# Designing a minibinder for a DUF2442 domain-containing protein

The target is a DUF2442 domain-containing protein from Eubacteriales.

Target sequence: MFYKVKEVQPLPAYHLLIRFVTGEYKQYHVAPLFEKWDIFKTLSSVKGLFEQVKVDAGGYGISWNDDIDLSCNELWENGTPIEPATADDLRTMQAACEEYAQSETVNHNGIN

Starting binder: MTKKEIISFIYFLFKSTPFALPSVKKMLKKIVKENGLELEVSEEELDEIFDEMQEMGIDEYVKSQ

Predicted starting complex, target first:
Amino acid sequence: MFYKVKEVQPLPAYHLLIRFVTGEYKQYHVAPLFEKWDIFKTLSSVKGLFEQVKVDAGGYGISWNDDIDLSCNELWENGTPIEPATADDLRTMQAACEEYAQSETVNHNGIN
Amino acid sequence: MTKKEIISFIYFLFKSTPFALPSVKKMLKKIVKENGLELEVSEEELDEIFDEMQEMGIDEYVKSQ
Repeated sequence: MFYKVKEVQPLPAYHLLIRFVTGEYKQYHVAPLFEKWDIFKTLSSVKGLFEQVKVDAGGYGISWNDDIDLSCNELWENGTPIEPATADDLRTMQAACEEYAQSETVNHNGIN
Repeated sequence: MTKKEIISFIYFLFKSTPFALPSVKKMLKKIVKENGLELEVSEEELDEIFDEMQEMGIDEYVKSQ
């Protein structure tokens, strides 16, 4: 039996917040894969790619592009369970980080 | 490799690696080519197997075969 992915959200430092169709939340650290599988190193070398992650149709995996993906089984077996309240905190923190990064880009490219 | 053997190997790769079905398909094609294995299905039929697994569900597809 496979625990399908419902939602994925990128977090800082190559972590992912995963919500499974069963309602479970897990946090998954992708960076350890960089040393095991060269294809994952592209996530760290291509700016903005990590944040492009989406859930695959059917929920059997997540993908960053046509070449880089992770299975629902990997995320379930090797993710760290987290509580819904912690997941909400992580979403809030990620939203704040994205807003800060957007503000920093405008300031860098803008008049100020 | 018969169709049934191919399906069993896909299931093994999906369970034993971190990769989702798109990467498992690429990995399978590479393994087949590098080891000179002959598949008793066409490339088109192989693509259909992966599409059906993703659409129907992996366990459901395996049971239907």

All structures and binding outcomes here are computer predictions, not measurements.

Step 1. The starting binder, our first template, receives Phe14Tyr + Glu38Thr. Phe14, in helix 1, rests against target Phe2, Tyr60, Ser71 and Cys72, while loop residue Glu38 has no lasting target contact. The variant's predicted affinity comes out behind the template's. Tyr14 touches only target Ser71 and Asn73, and binder Tyr11 and Gln54 also lose contacts. The added hydroxyl may steer the ring away from its aromatic partners.

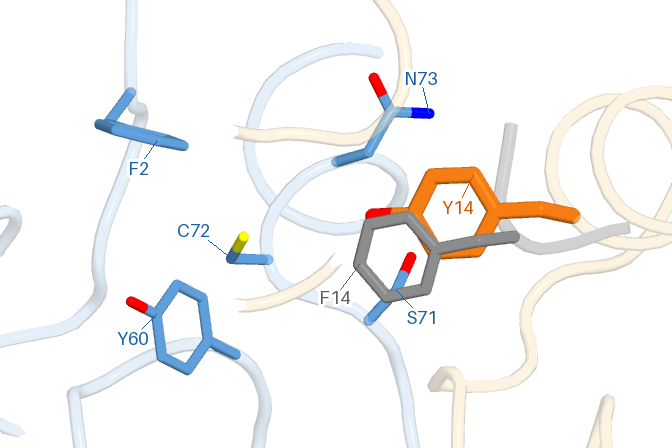
Phe14Tyr, with the old side chain gray, the new one orange, and target Phe2, Tyr60, Ser71, Cys72 and Asn73 blue. These views use one predicted model apiece and draw its polar contacts as dashes; the description keeps to bonds found in a majority of the models.

Step 2. Phe14Trp + Gln54Asn enlarges the same ring and shortens a helix 3 residue that hydrogen-bonds to the backbone of target Ala57. This variant is predicted to associate less readily than the template. Trp14 meets only target Asn73, Asn54 grazes target Tyr60, and binder Tyr11, Lys15 and Ile58 all leave target Phe2. The indole may be too bulky to sit as phenylalanine does.

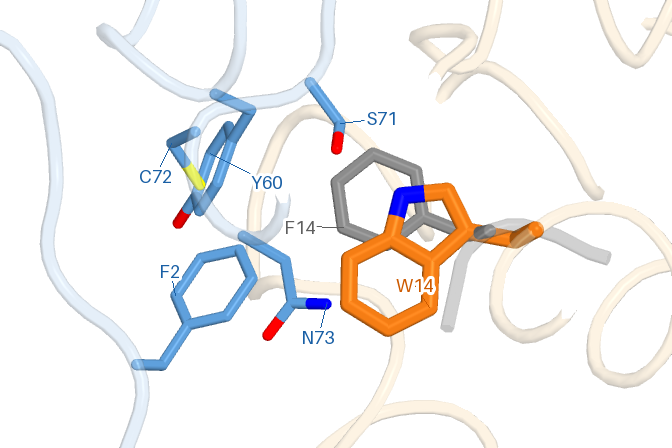
Phe14Trp beside target Phe2, Tyr60, Ser71, Cys72 and Asn73.

Step 3. Phe14Tyr + Ile58Leu pairs the tyrosine with a change in helix 4, where Ile58 touches target Phe2 and Tyr60 and bonds to the latter through its backbone. The pair outperforms the template in predicted binding and becomes the new template. Tyr14 again meets target Ser71 and Asn73, and Leu58 keeps only Phe2. In the loop after helix 1, binder Pro18 gains target Leu33 and Leu70, and Ala20 gains target Ser71. Leucine's different branching may let this loop settle better, though step 1 is an imperfect control because it also changes Glu38.

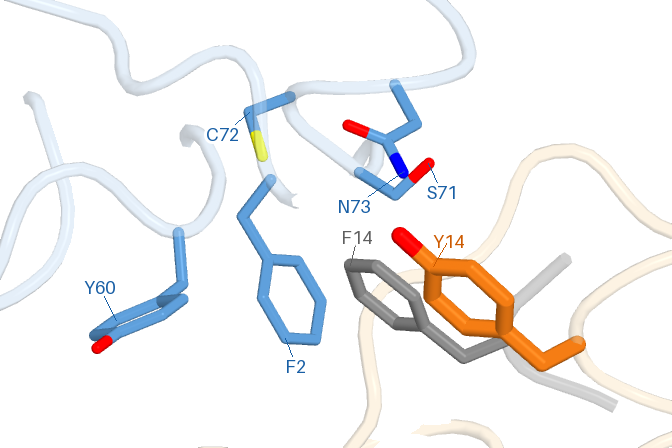
Phe14Tyr among target Phe2, Tyr60, Ser71, Cys72 and Asn73.

Step 4. Ala20Arg + Ser23Lys replaces two small residues that hydrogen-bond to target Asp69, Ala20 through its backbone and Ser23 from helix 2. The binder's modelled hold loosens greatly. Arg20 forms salt bridges with target Asp56 and Asp69, and Lys23 bonds to the backbone of target Asp67, but binder Lys26 loses its own salt bridge. Although positive charges complement this acidic patch, burying and ordering long side chains may cost more than the new bridges repay.

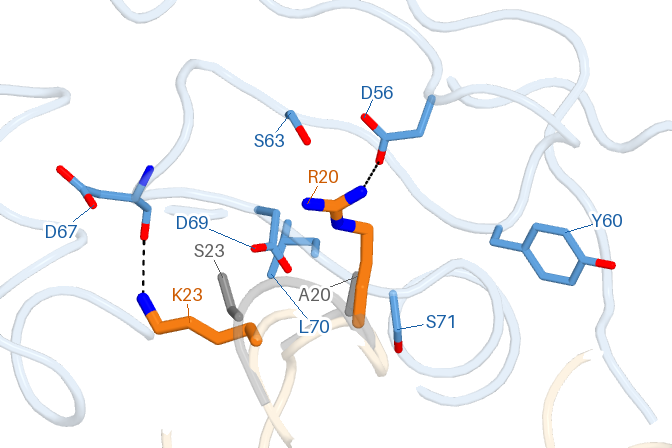
Ala20Arg + Ser23Lys near target Asp56, Asp67 and Asp69.

Step 5. Ser16Asn + Lys26Arg alters a helix 1 serine that brushes target Trp37 and a helix 2 lysine that bonds to the backbone of target Asp66 and pairs with Asp67. Predicted affinity falls behind the template's. Asn16 has no steady partner, and Arg26 keeps the backbone bond without the salt bridge. Charge is conserved, so the shape of lysine's tip may matter.

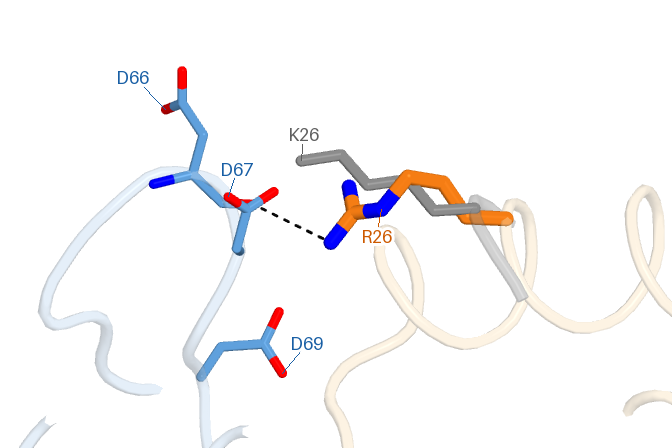
Lys26Arg beside target Asp66, Asp67 and Asp69.

Step 6. Tyr14Phe + Ala20Lys changes the ring lying against target Ser71 and Asn73, and the alanine against target Asp69 and Ser71. The variant is expected to associate less readily than the template. Phe14 recovers target Phe2, and Lys20 engages target Asp56 and Ser63. As in step 4, however, binder Pro18 leaves target Leu33 and the Lys26 salt bridge breaks, suggesting that a long residue at 20 disturbs nearby contacts.

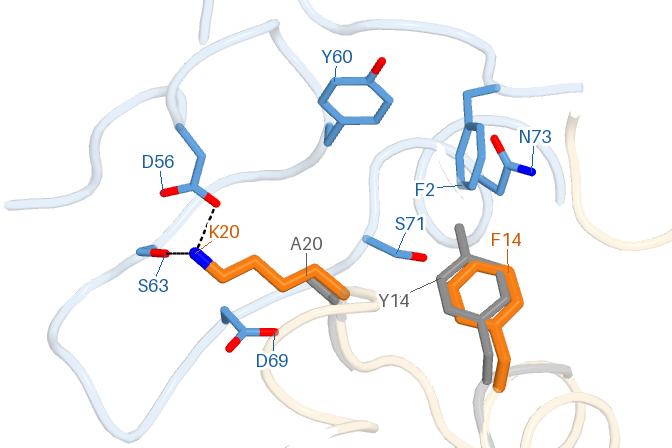
Tyr14Phe + Ala20Lys near target Phe2, Asp56, Ser63, Asp69 and Ser71.

Step 7. Pro18Gly + Leu58Ile changes the leucine on target Phe2 and the proline nestled among target Leu33, Trp37, Phe40, Leu70 and Glu74. The pair underperforms the template in predicted binding. Gly18 preserves proline's backbone bond to target Ser71 but none of its packing, and Ile58 only skims the target. Glycine probably leaves a hydrophobic hollow empty and the loop more flexible, though either change could contribute.

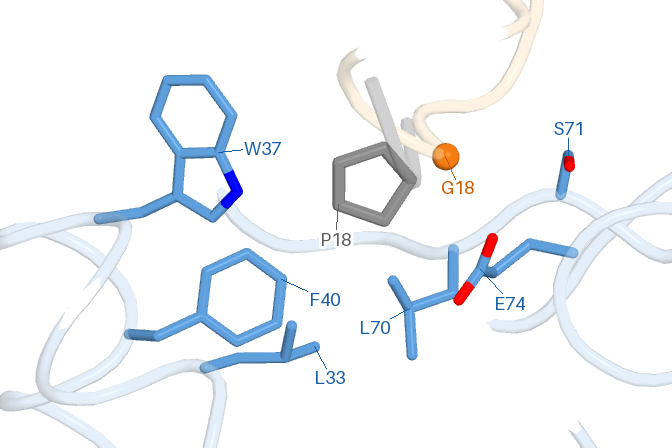
Pro18Gly among target Leu33, Trp37, Phe40, Leu70, Ser71 and Glu74.

Step 8. Tyr14Met + Pro18Thr replaces two rings, both on residues that contact target Ser71. The predicted hold is about unchanged, and the template stays. The binder shifts: its Met14, Tyr11 and Lys15 gather on target Phe2, while Thr18 keeps the backbone bond and hydrogen-bonds to target Glu74. These gains plausibly offset the lost proline packing.

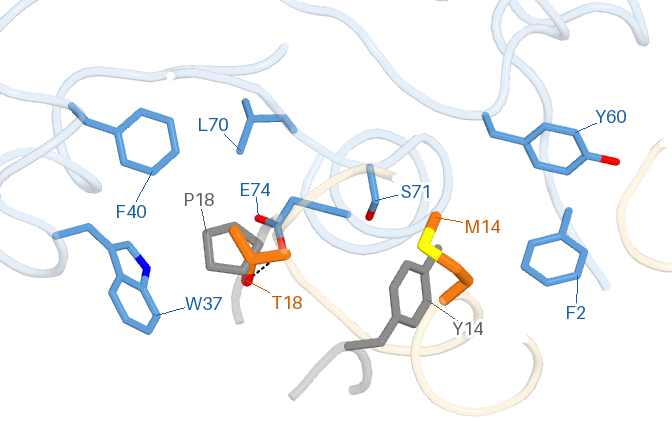
Tyr14Met + Pro18Thr near target Phe2, Trp37, Ser71 and Glu74.

Step 9. Pro18Lys + Lys26Leu changes the proline beside target Trp37 and Phe40, and the lysine paired with target Asp67. Computed affinity comes out far behind the template's. The binder cannot be placed reliably, so no contacts explain this. Chemically, putting a charge in a hydrophobic hollow and removing one from an acidic patch could both be costly.

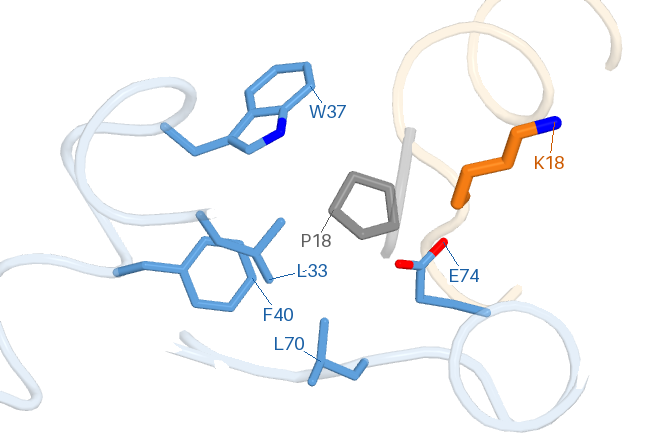
Pro18Lys, overlaid on the template's pose, with target Leu33, Trp37, Phe40, Leu70 and Glu74.

Step 10. Tyr14Phe + Ala20Glu removes the hydroxyl from the ring beside target Asn73 and puts an acid where alanine meets target Asp69. The variant is predicted to associate far less readily than the template. No trustworthy bound arrangement emerges, but repulsion between Glu20 and the target's aspartates is a reasonable guess.

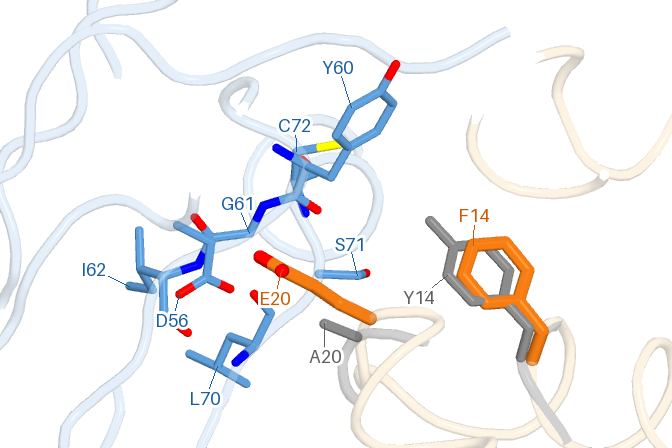
Tyr14Phe + Ala20Glu, overlaid on the template's pose, with target Asp56, Tyr60, Leu70 and Ser71.

Step 11. Tyr14His + Gln54Met replaces the ring on target Ser71 and Asn73, and a glutamine that now lies against target Tyr60. In predicted binding, the pair underperforms the template by a wide margin. The binder's position is too uncertain to reveal why, though the smaller, more polar histidine may pack poorly.

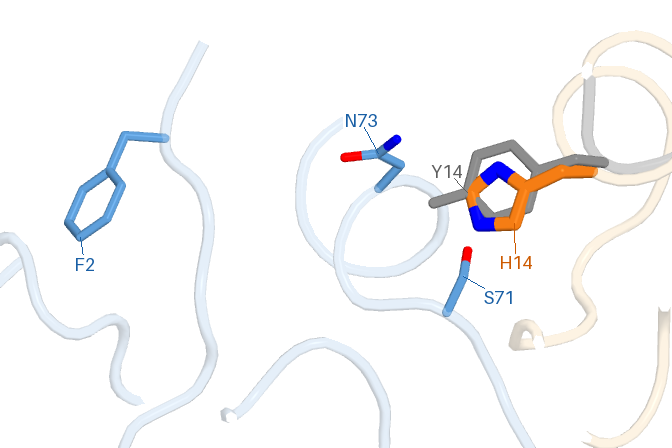
Tyr14His with target Phe2, Ser71 and Asn73.

Step 12. Thr17Ser + Ala20Phe alters the loop where Thr17 touches target Trp37 and Ala20 touches target Asp69 and Ser71. The modelled hold loosens sharply. Ser17 keeps its partner, and Phe20 reaches target Phe2 and Tyr60, but binder Tyr14 leaves target Ser71 and the Lys26 salt bridge disappears. Bulk at 20 again seems to win contacts at other positions' expense.

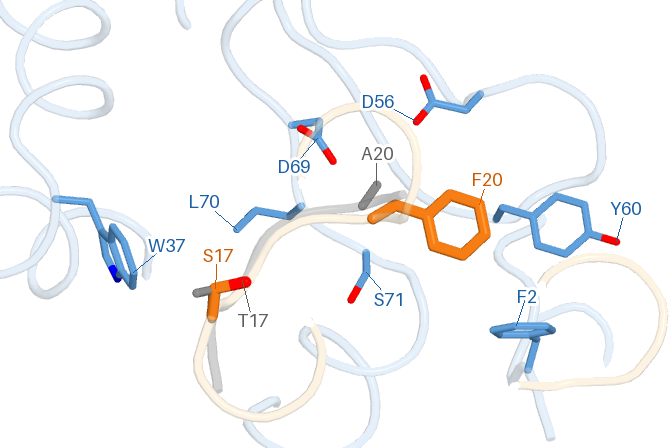
Thr17Ser + Ala20Phe near target Phe2, Trp37, Tyr60, Asp69 and Ser71.

Step 13. Val32Ala + Phe50Val shrinks hydrophobic residues in helices 2 and 3, neither in steady contact with the target. Predicted affinity comes out ahead, and this variant becomes the template. Neither new residue engages the target, yet binder Tyr14 gains packing against target Phe2 and a hydrogen bond to Asn73. Repacking among the helices may present the tyrosine better, though the two changes cannot be credited separately.

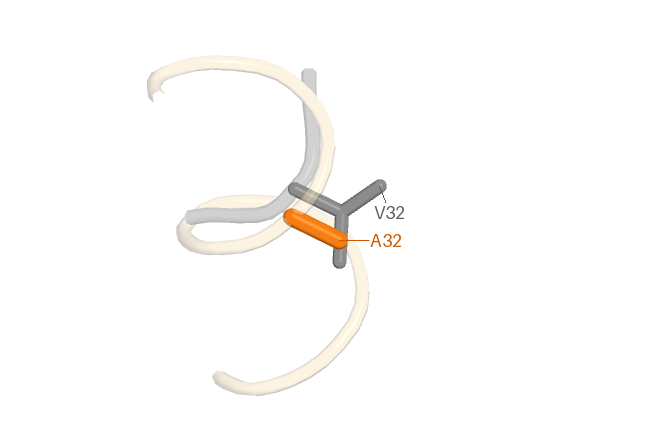
Val32Ala, with no target residue near enough to draw.

Step 14. Ala20Tyr + Gln54Glu changes the alanine on target Asp69 and Ser71, and the glutamine on target Tyr60. The variant is expected to associate less readily than the new template. Glu54 keeps glutamine's contacts and Tyr20 adds target Asp56 and Tyr60, but binder Tyr14 loses its hydrogen bond. Crowding at 20, or extra negative charge near an acidic surface, could be responsible.

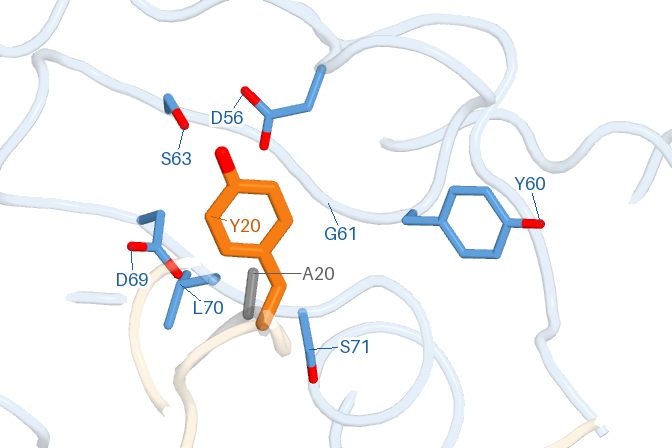
Ala20Tyr beside target Asp56, Tyr60, Asp69 and Ser71.

Step 15. Phe19Tyr + Lys26Gln modifies the loop ring lying on target Trp37, Ile39 and Phe40, and the lysine at target Asp66 and Asp67. The pair greatly underperforms the template in predicted binding. Tyr19 loses target Trp37, and Gln26 makes no lasting contact. A hydrophobic anchor and a charged one appear to weaken together.

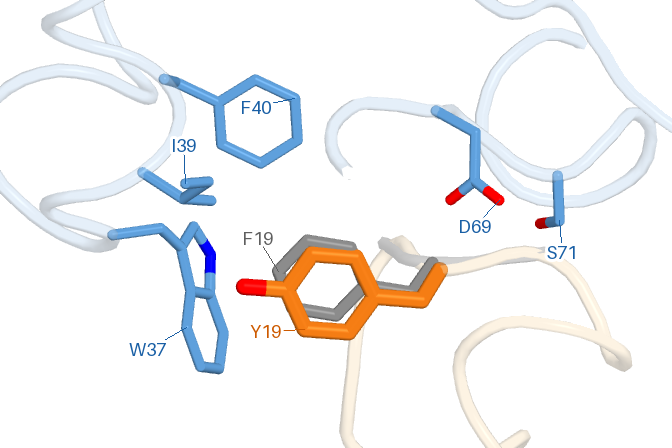
Phe19Tyr against target Trp37, Ile39 and Phe40.

Step 16. Tyr14Ser + Phe19Trp removes the ring at target Phe2, Ser71 and Asn73, and enlarges the one at target Trp37, Ile39 and Phe40. The predicted hold loosens greatly. Without a dependable placement, we can only suspect that serine leaves a gap while tryptophan overfills its site.

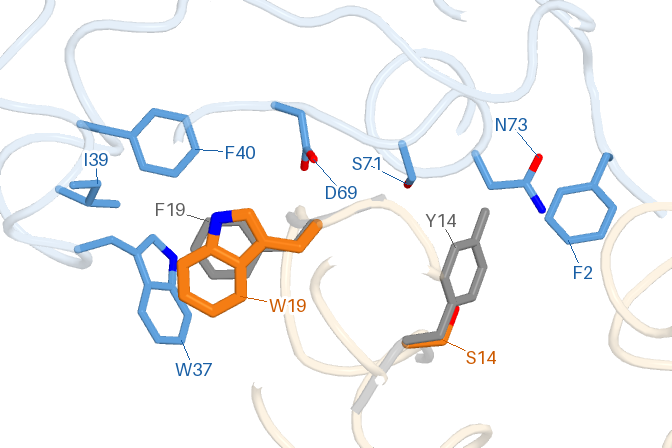
Tyr14Ser + Phe19Trp with target Phe2, Trp37, Ile39, Phe40 and Asn73.

The best design carries Phe14Tyr + Ile58Leu from step 3 and Val32Ala + Phe50Val from step 13. Its predicted binding is far better than the starting binder's, and its interface is modelled with confidence.

Final binder: MTKKEIISFIYFLYKSTPFALPSVKKMLKKIAKENGLELEVSEEELDEIVDEMQEMGLDEYVKSQ

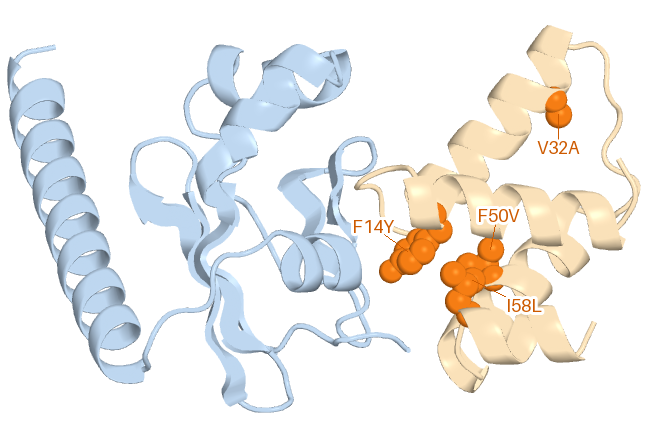
The final complex, with the target pale blue, the binder pale orange and the changed side chains as orange spheres.

The predictions favor a compact binder loop that meets both the target's strand and its hydrophobic patch. The backbones of Pro18 and Ala20 hydrogen-bond to target Ser71 and Asp69, respectively, while Thr17, Pro18 and Phe19 together cover target Trp37, Ile39, Phe40 and Leu70. Phenylalanine is favored at 19, alanine at 20 and proline at 18, although threonine there is tolerated alongside Met14.

Around this loop, the favored binder sets Tyr14 against target Phe2, Ser71 and Asn73, Leu21 and Leu58 against target Phe2, and Gln54 against target Tyr60. A small, polar Ser23 bonds to target Asp69, and a positive Lys26 pairs with target Asp67. The smaller Ala32 and Val50 appear to help indirectly as a pair.

Because changes come in pairs, single-residue lessons remain inferences. The most consistent is to avoid enlarging position 20: every such variant has weaker predicted binding, even with added salt bridges or aromatic contacts. The predictions also discourage glycine or lysine at 18, larger rings at 19, and any change that sacrifices the Lys26 salt bridge.